# Designing a minibinder for a PilZ domain protein

Our target is a PilZ domain-containing protein from Nitrospirota.

Target sequence: MMEQPKPYKREHYRLPLPISYPVMFAGSTAIGEGTLTNLSVLGCTIECETIPPHTPNLLLRLILPDQKESLPIEEAEVRWVDERRIGVQFNKVERAANLRLHGFVWDRMVERLQTIKQQR

Starting binder sequence: QKAEKELEKVFDKVFDKYRKLFFKILDKIIELEEDEEDEDDAKDEILDDLLDEAESFRAKPFYKALSAYVDLKARLKEKQ

Backbone model:
């Protein structure tokens, strides 16, 4: 069993999330839910019981604490599966949702930098 | 309408600059974490500079313009 995703690239670097957040997904043949374990501006990792099929038009709703409304990902694609974890690439995000996504991830990056500085 | 499409093109262009800056800063963080041979004082200065740049980004004029665009679109939606 190949457990490794391909080598890390800065574009696909995903920030570990200290707290798991809900995510709902819908594809052509499956509807399900899971939890986000990491997040980037280009994708995420989801832990879920029901693995969506390899569909290119997966729809996601991220339940993030920065706002009441879910964050919609209009088109996403499963890139890898490892047992109950899936790696998902975001292919289409509306402009408002994308700005929110970048802001959320940016704030998590700043928090990580602050933590690193405090631990030195 | 043509005016709305031109605004969307400006938004996309400015947003692309935002994304490139994000990855530039991220790449420097990764290089810092991988460089175990540097002096602690030099790394502290690099960390301070990165933190200042990252925290100041939201004040940049183009990020303010993107946020205003998003707010305007949301207000127009509420009027219906």
């Amino acid at each position: 069993m190949m457990e490794q995703p391909k080598p890390y690239k800065r574009e696909h670097y995903r920030l570990p999330l200290p707290i798991s957040y809900p995510v709902m997904f819908a594809g052509s043949t499956a509807i399900g839910e899971g939890t986000l374990t990491n997040l980037s501006v280009l994708g995420c990792t989801i832990e879920c019981e029901t693995i969506p099929p390899h569909t290119p038009n997966l729809l996601l709703r991220l339940i993030l604490p920065d706002q009441k409304e879910s964050l919609p990902i209009e088109e996403a694609e499963v890139r890898w599966v490892d047992e109950r974890r899936i790696g998902v690439q975001f292919n289409k995000v509306e402009r408002a949702a994308n700005l929110r996504l970048h802001g959320f991830v940016w704030d998590r990056m700043v928090e990580r930098l602050q933590t690193i500085k405090q631990q030195r | 309408q043509k005016a709305e499409k031109e605004l969307e093109k400006v938004f996309d262009k400015v947003f692309d600059k935002y994304r490139k800056l994000f990855f530039k800063i991220l790449d420097k963080i990764i290089e810092l974490e991988e460089d175990e041979e540097d002096e602690d004082d030099a790394k502290d200065e690099i960390l301070d500079d990165l933190l200042d740049e990252a925290e100041s980004f939201r004040a940049k004029p183009f990020y303010k313009a993107l946020s205003a665009y998003v707010d305007l679109k949301a207000r127009l939606k509420e009027k219906q």

Every structure and effect we discuss is a model's prediction, and none has been tested in an experiment.

## Round 1: Glu33Gln

We begin with Glu33Gln, in the binder's first helix, and predicted binding is essentially unchanged. Glutamate forms a salt bridge with the target's Arg112, whereas neutral glutamine only grazes it. That charge pair seems dispensable, and we keep the starting sequence as our working design.

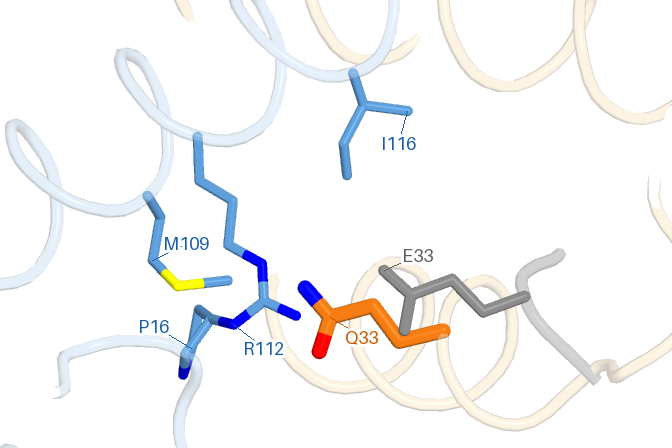
Glu33Gln near the target's Arg112 and Ile116, with the old side chain in gray, the new one in orange and target residues in blue. Each close-up shows one of several predicted models, with close polar atoms joined by dashes; the text follows the consensus of the predictions, so the two can differ.

## Round 2: Phe11Lys/Arg58Ile

Phe11Lys/Arg58Ile is predicted to destabilize the complex severely. In helix 1, Phe11 lies against the target's Arg95. In helix 2, Arg58 pairs with the target's Asp107 and hydrogen-bonds to the Gly103 backbone. Lysine could repel Arg95, and isoleucine can make neither polar interaction. But the model finds no reliable placement for this binder, so those remain guesses.

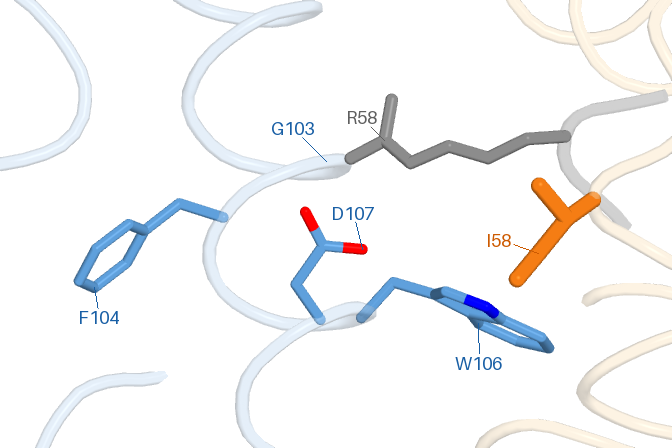
Arg58Ile beside the target's Gly103, Trp106 and Asp107.

## Round 3: Ile25Phe

Ile25Phe, in helix 1, is predicted to strengthen binding. Isoleucine sits against the target's Trp106 and Met109; phenylalanine keeps Trp106 and trades Met109 for Leu113. A broad, nonpolar ring probably suits this hydrophobic stretch of target helix. The binder's Asp27 also gains a salt bridge to the target's Arg10. Phe25 enters the working design.

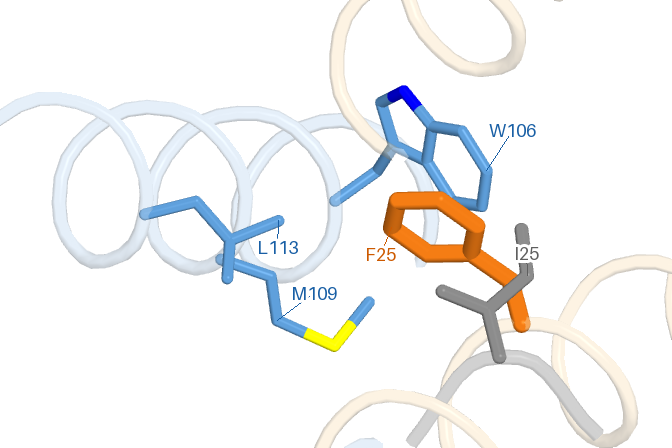
Ile25Phe with the target's Trp106, Met109 and Leu113.

## Round 4: Phe15Ile/Arg19Leu/Leu26Ile/Asp44Thr

With Phe15Ile/Arg19Leu/Leu26Ile/Asp44Thr, predicted binding weakens sharply. Phe15 spans the target's Asn98, Leu99 and His102, but the smaller isoleucine reaches only His102. Further along helix 1, Leu19 gives up arginine's packing on that histidine, and Ile26 exchanges the target's Met109 for Leu15. In helix 2, Thr44 loses the salt bridge to the target's Arg120. We cannot divide the blame among these replacements, and we keep none.

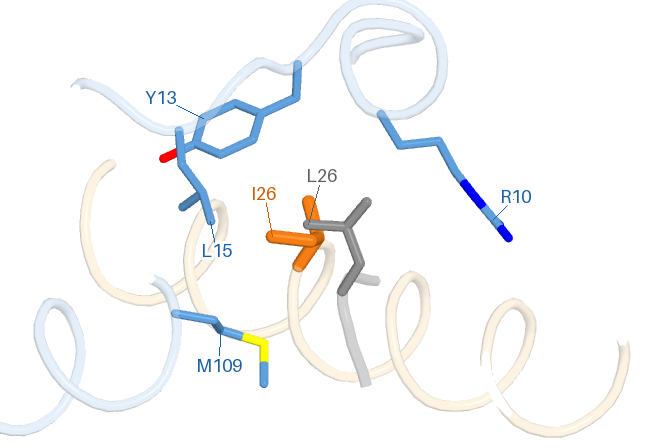
Leu26Ile near the target's Tyr13, Leu15 and Met109.

## Round 5: Phe11Tyr

Phe11Tyr is predicted to stabilize the complex. Both rings rest on the target's Arg95, and no new contact explains the gain. Tyrosine may suit a partly exposed spot beside a charged residue, since it keeps the aromatic face and adds a polar tip. We carry Tyr11 forward.

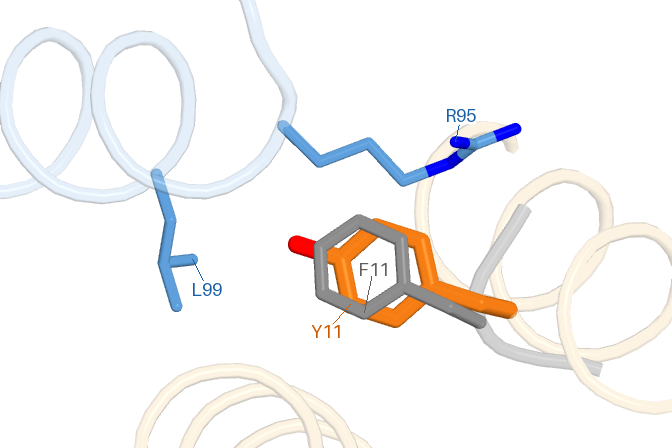
Phe11Tyr next to the target's Arg95 and Leu99.

## Round 6: Asp12Thr/Arg19Phe/Ile30Thr/Asp40Pro

Next comes Asp12Thr/Arg19Phe/Ile30Thr/Asp40Pro, which is predicted to weaken binding greatly. Consider what the original residues do. Asp12 pairs with the target's Arg95, Arg19 hydrogen-bonds to its His102, and Ile30 leans on its Tyr13. Asp40, in the binder's loop, makes a backbone hydrogen bond to the target's Arg120. We remove charges, shrink a hydrophobic side chain and constrain the loop all at once. The resulting placement is too uncertain to tell us which matters, and we move on without them.

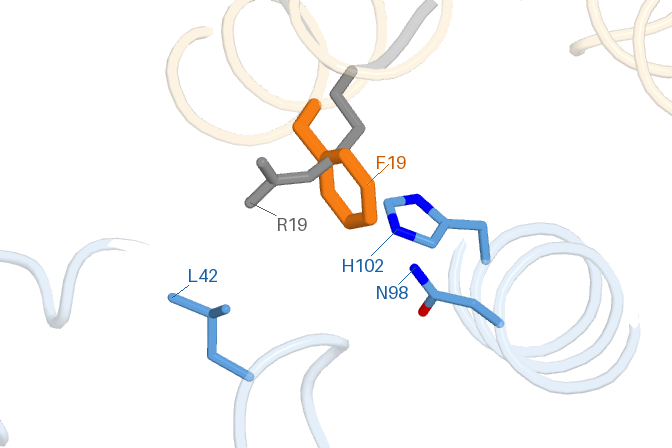
Arg19Phe by the target's Leu42, Asn98 and His102.

## Round 7: Phe25Tyr

The model predicts that Phe25Tyr destabilizes the complex. Tyrosine still meets the target's Trp106 but loses Leu113, and new hydrogen bonds from the binder's second helix do not make up the difference. Compare this with position 11: here the neighbors are hydrophobic, so a hydroxyl may be harder to accommodate. Phe25 stays.

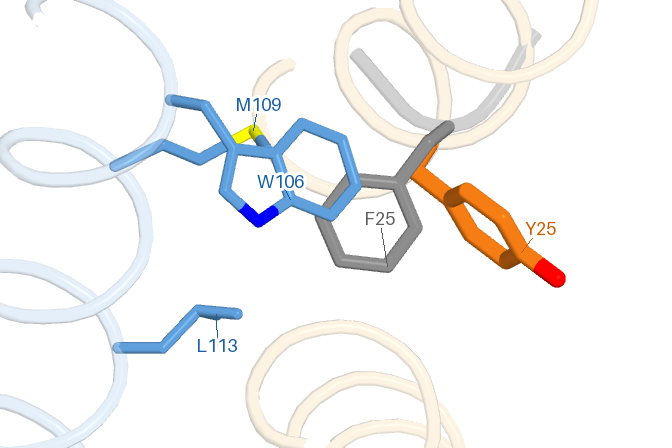
Phe25Tyr with the target's Trp106, Met109 and Leu113.

## Round 8: Tyr18Arg

Tyr18Arg, in helix 1, is predicted to weaken binding substantially. Tyrosine covers the target's Leu99 and His102, while arginine leaves both for Trp106. The binder's Arg19 and Phe22 lose touch with His102 as well. A flexible, charged side chain is probably a poor substitute for a ring at the center of this patch, so we retain Tyr18.

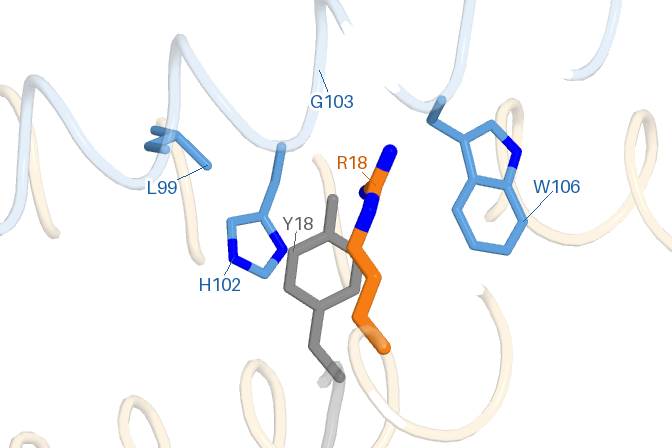
Tyr18Arg among the target's Leu99, His102, Gly103 and Trp106.

## Round 9: Asp52Lys/Ala54Met

Together, Asp52Lys/Ala54Met are predicted to stabilize the complex. Both lie in helix 2. Position 52 has no lasting contact with the target before or after. At 54, alanine touches only the target's Trp106, whereas methionine extends across Trp106, Met109, Val110 and Leu113, even as the binder's Phe25 lets go of Leu113. Filling that hydrophobic space is a plausible explanation, though we cannot separate it from the charge reversal at 52. Both join the working design.

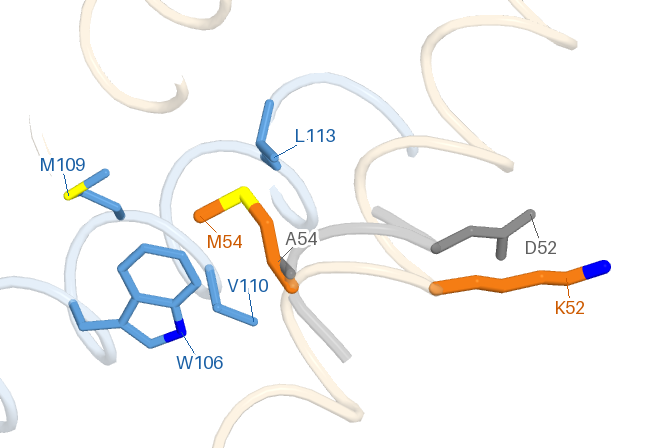
Asp52Lys/Ala54Met, with the target's Trp106, Met109, Val110 and Leu113.

## Round 10: Phe15Met

For Phe15Met, the prediction is much weaker binding. Methionine touches the same target residues, Asn98, Leu99 and His102, so the contacts at this position do not explain the drop. Nearby, the binder's Tyr11 gains hydrogen bonds while Asp12 loses its salt bridge to the target's Arg95. Perhaps the rigid phenyl ring fits in a way a flexible chain cannot. We keep Phe15.

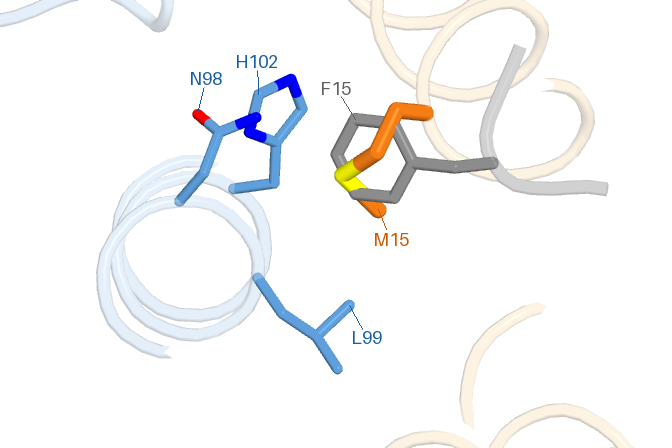
Phe15Met against the target's Asn98, Leu99 and His102.

## Round 11: Phe23Met

Phe23Met, in helix 1, leaves the predicted stability about where it was. Phenylalanine rests on the target's Val41 and Leu42, while methionine only brushes Val41 and Arg10. Close packing on this target loop appears to be optional. The working design does not change.

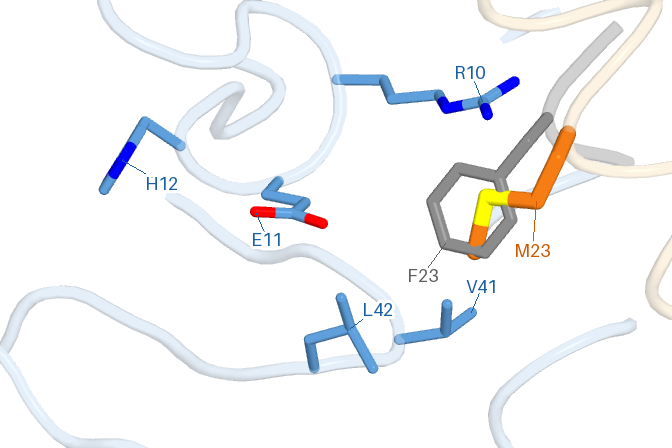
Phe23Met near the target's Arg10, Val41 and Leu42.

## Round 12: Arg19His/Phe22Thr/Phe23Met/Leu51Ile

Arg19His/Phe22Thr/Phe23Met/Leu51Ile is predicted to strengthen binding. By now Arg19 only skims the target's Leu42 and His102; histidine settles against the first and hydrogen-bonds to the second. Thr22 keeps the target's His102 and Trp106 but gives up phenylalanine's reach to Val41, Val105 and Met109. Met23 touches the target's Leu42, and Ile51, in helix 2, preserves leucine's contacts with the target's Leu113 and Gln114.

Notice that a large hydrophobic residue shrinks and the design still improves. The binder's Tyr18 now reaches the target's Trp106, perhaps using the freed room. Phe23Met alone made little difference, and the others are not isolated, so we credit the set and carry all four forward.

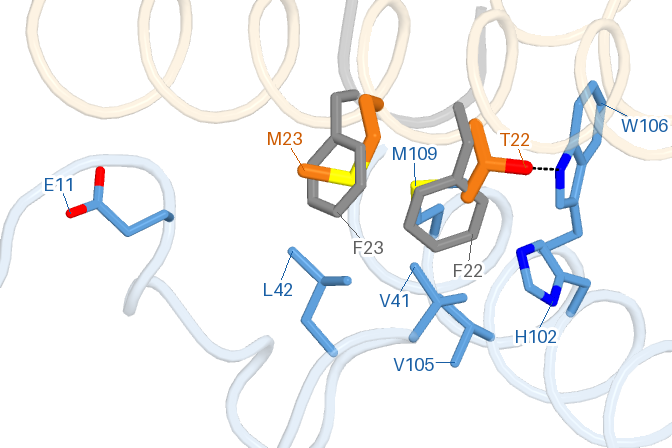
Phe22Thr/Phe23Met with the target's Val41, Leu42, His102 and Trp106.

## Round 13: Phe25Trp/Asp27Gly/Glu33Asp/Leu50Gly

A large destabilization is predicted for Phe25Trp/Asp27Gly/Glu33Asp/Leu50Gly. Trp25 stays on the target's Trp106, but Gly27 loses the salt bridge to its Arg10, the shorter Asp33 no longer reaches its Arg112 or Ile116, and Gly50 abandons its Leu113. The whole binder shifts. Glycine also tends to loosen helices, and here we put one into each of the first two. Any of these could contribute, and we drop the set.

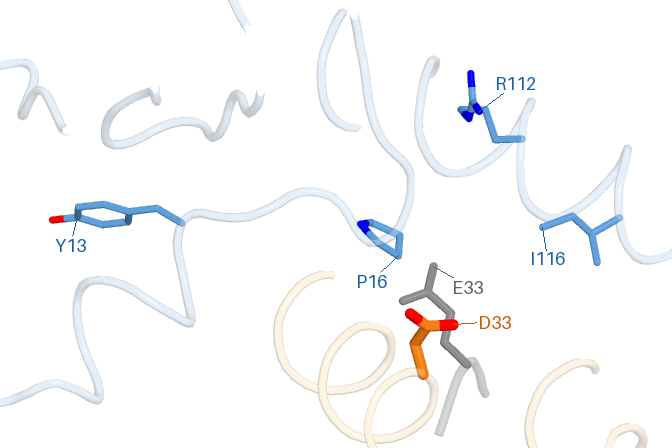
Glu33Asp near the target's Pro16, Arg112 and Ile116.

## Round 14: Leu32Phe

Leu32Phe, toward the end of helix 1, is predicted to weaken binding. Leucine hardly touches the target's Leu113, while phenylalanine makes real contact with its Ile116. So added contact does not guarantee improvement, and the contacts offer no clear reason for this loss. Leu32 remains.

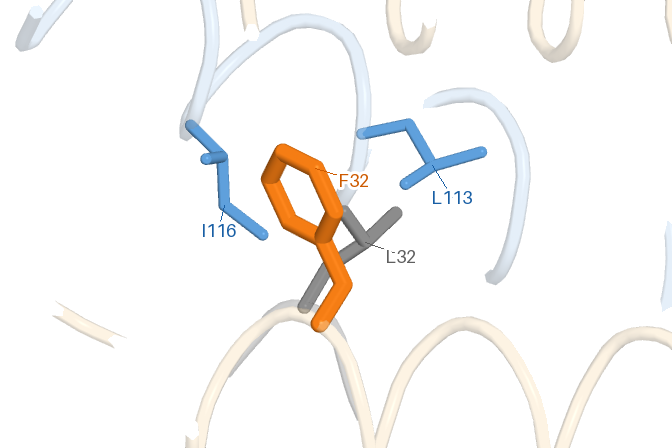
Leu32Phe beside the target's Leu113 and Ile116.

## Round 15: Phe15Met

We try Phe15Met on the updated working design, and it is again predicted to destabilize the complex markedly. Methionine still meets the target's Asn98, Leu99 and His102, and this time the salt bridge from the binder's Asp12 is not among the losses. The same result in two backgrounds suggests that the ring itself matters, so Phe15 stays.

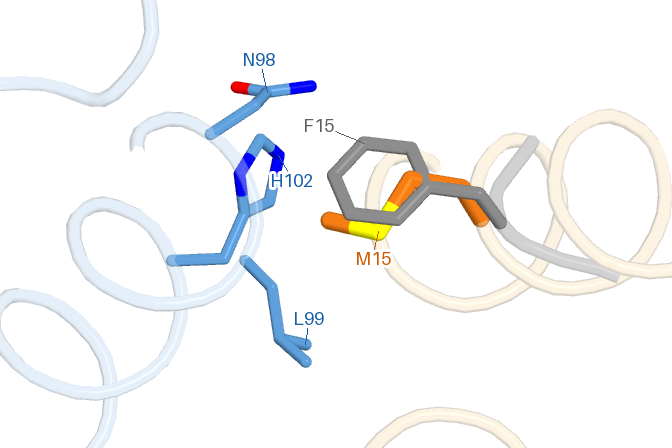
Phe15Met in the updated design, with the target's Asn98, Leu99 and His102.

## Round 16: Phe15Tyr/Tyr18Trp/Glu39Phe/Phe57Tyr

Predicted binding is far weaker with Phe15Tyr/Tyr18Trp/Glu39Phe/Phe57Tyr. Tyr15 gains a hydrogen bond to the target's Asn98 but leaves its Leu99. Trp18 keeps tyrosine's packing partners but loses the hydrogen bond to the target's Gly103 backbone, and Tyr57, in helix 2, also loses contact with Gly103. In the loop, Phe39 lies against the target's Arg120, while the binder's Asp40 and Lys43 disengage from it. Larger rings may crowd an already close fit, but we cannot single one out, and we adopt none.

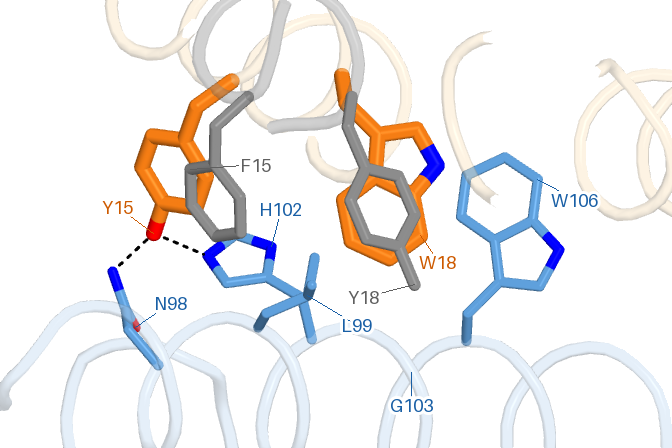
Phe15Tyr/Tyr18Trp around the target's Asn98, Leu99, His102, Gly103 and Trp106.

## Round 17: Leu26Ala

Leu26Ala has no appreciable effect on predicted binding. Leucine nestles among the target's Tyr13, Leu15 and Met109, and alanine makes only glancing contact with Tyr13 and Met109. Well connected as it looks, this leucine apparently contributes little on balance. We leave the working design as it is.

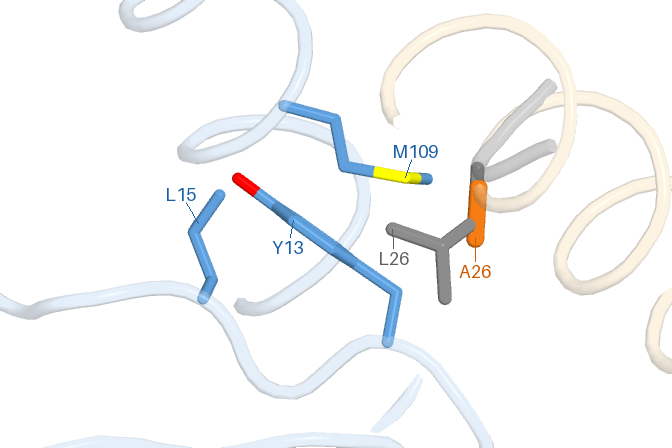
Leu26Ala near the target's Tyr13, Leu15 and Met109.

## What the target wants from a binder

Our best design comes from round 12 and carries Phe11Tyr/Arg19His/Phe22Thr/Phe23Met/Ile25Phe/Leu51Ile/Asp52Lys/Ala54Met. It is predicted to bind much more strongly than the starting design, with a confidently modelled interface.

Final binder sequence: QKAEKELEKVYDKVFDKYHKLTMKFLDKIIELEEDEEDEDDAKDEILDDLIKEMESFRAKPFYKALSAYVDLKARLKEKQ

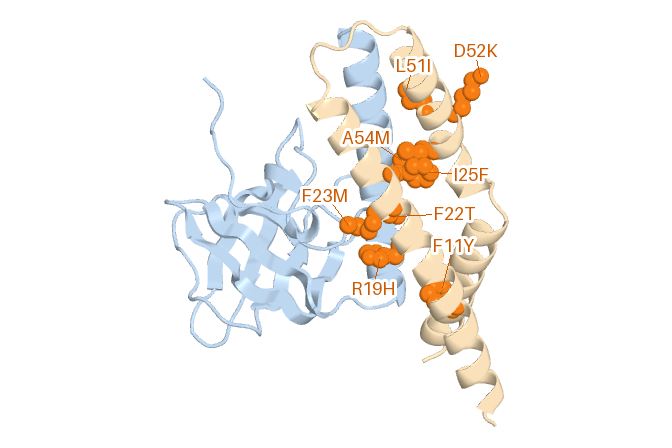
The final complex, with the target in pale blue, the binder in pale orange and side chains that differ from the start as orange spheres.

So what do we take away? The predictions favor a binder that covers the target's helical surface from Arg95 to Lys117 with well-fitted aromatic and hydrophobic side chains. The clearest requirements are the binder's Phe15 and Tyr18, over the target's Leu99 and His102. They also favor tyrosine at binder position 11, against the target's Arg95, and phenylalanine at 25, against its Trp106. Methionine at 54, and histidine at 19 with a small residue at 22, fit this surface too, though their support comes from combined replacements.

Around that core, the binder's Asp12, Asp44 and Asp48 face the target's Arg95, Arg120 and Lys117, and the binder's Arg58 faces the target's Asp107. Keeping these charge pairs is reasonable, but none is tested alone. Binder positions 23, 26 and 33 each tolerate a replacement that loses contact.

Finally, the predictions argue against trading the binder's rings at 15 and 18 for flexible chains, adding a hydroxyl at 25, or putting phenylalanine at 32. More tentatively, they discourage glycines in the helices and removing several polar interactions together. They favor the side chain that fits its patch, even when another would touch more of the target.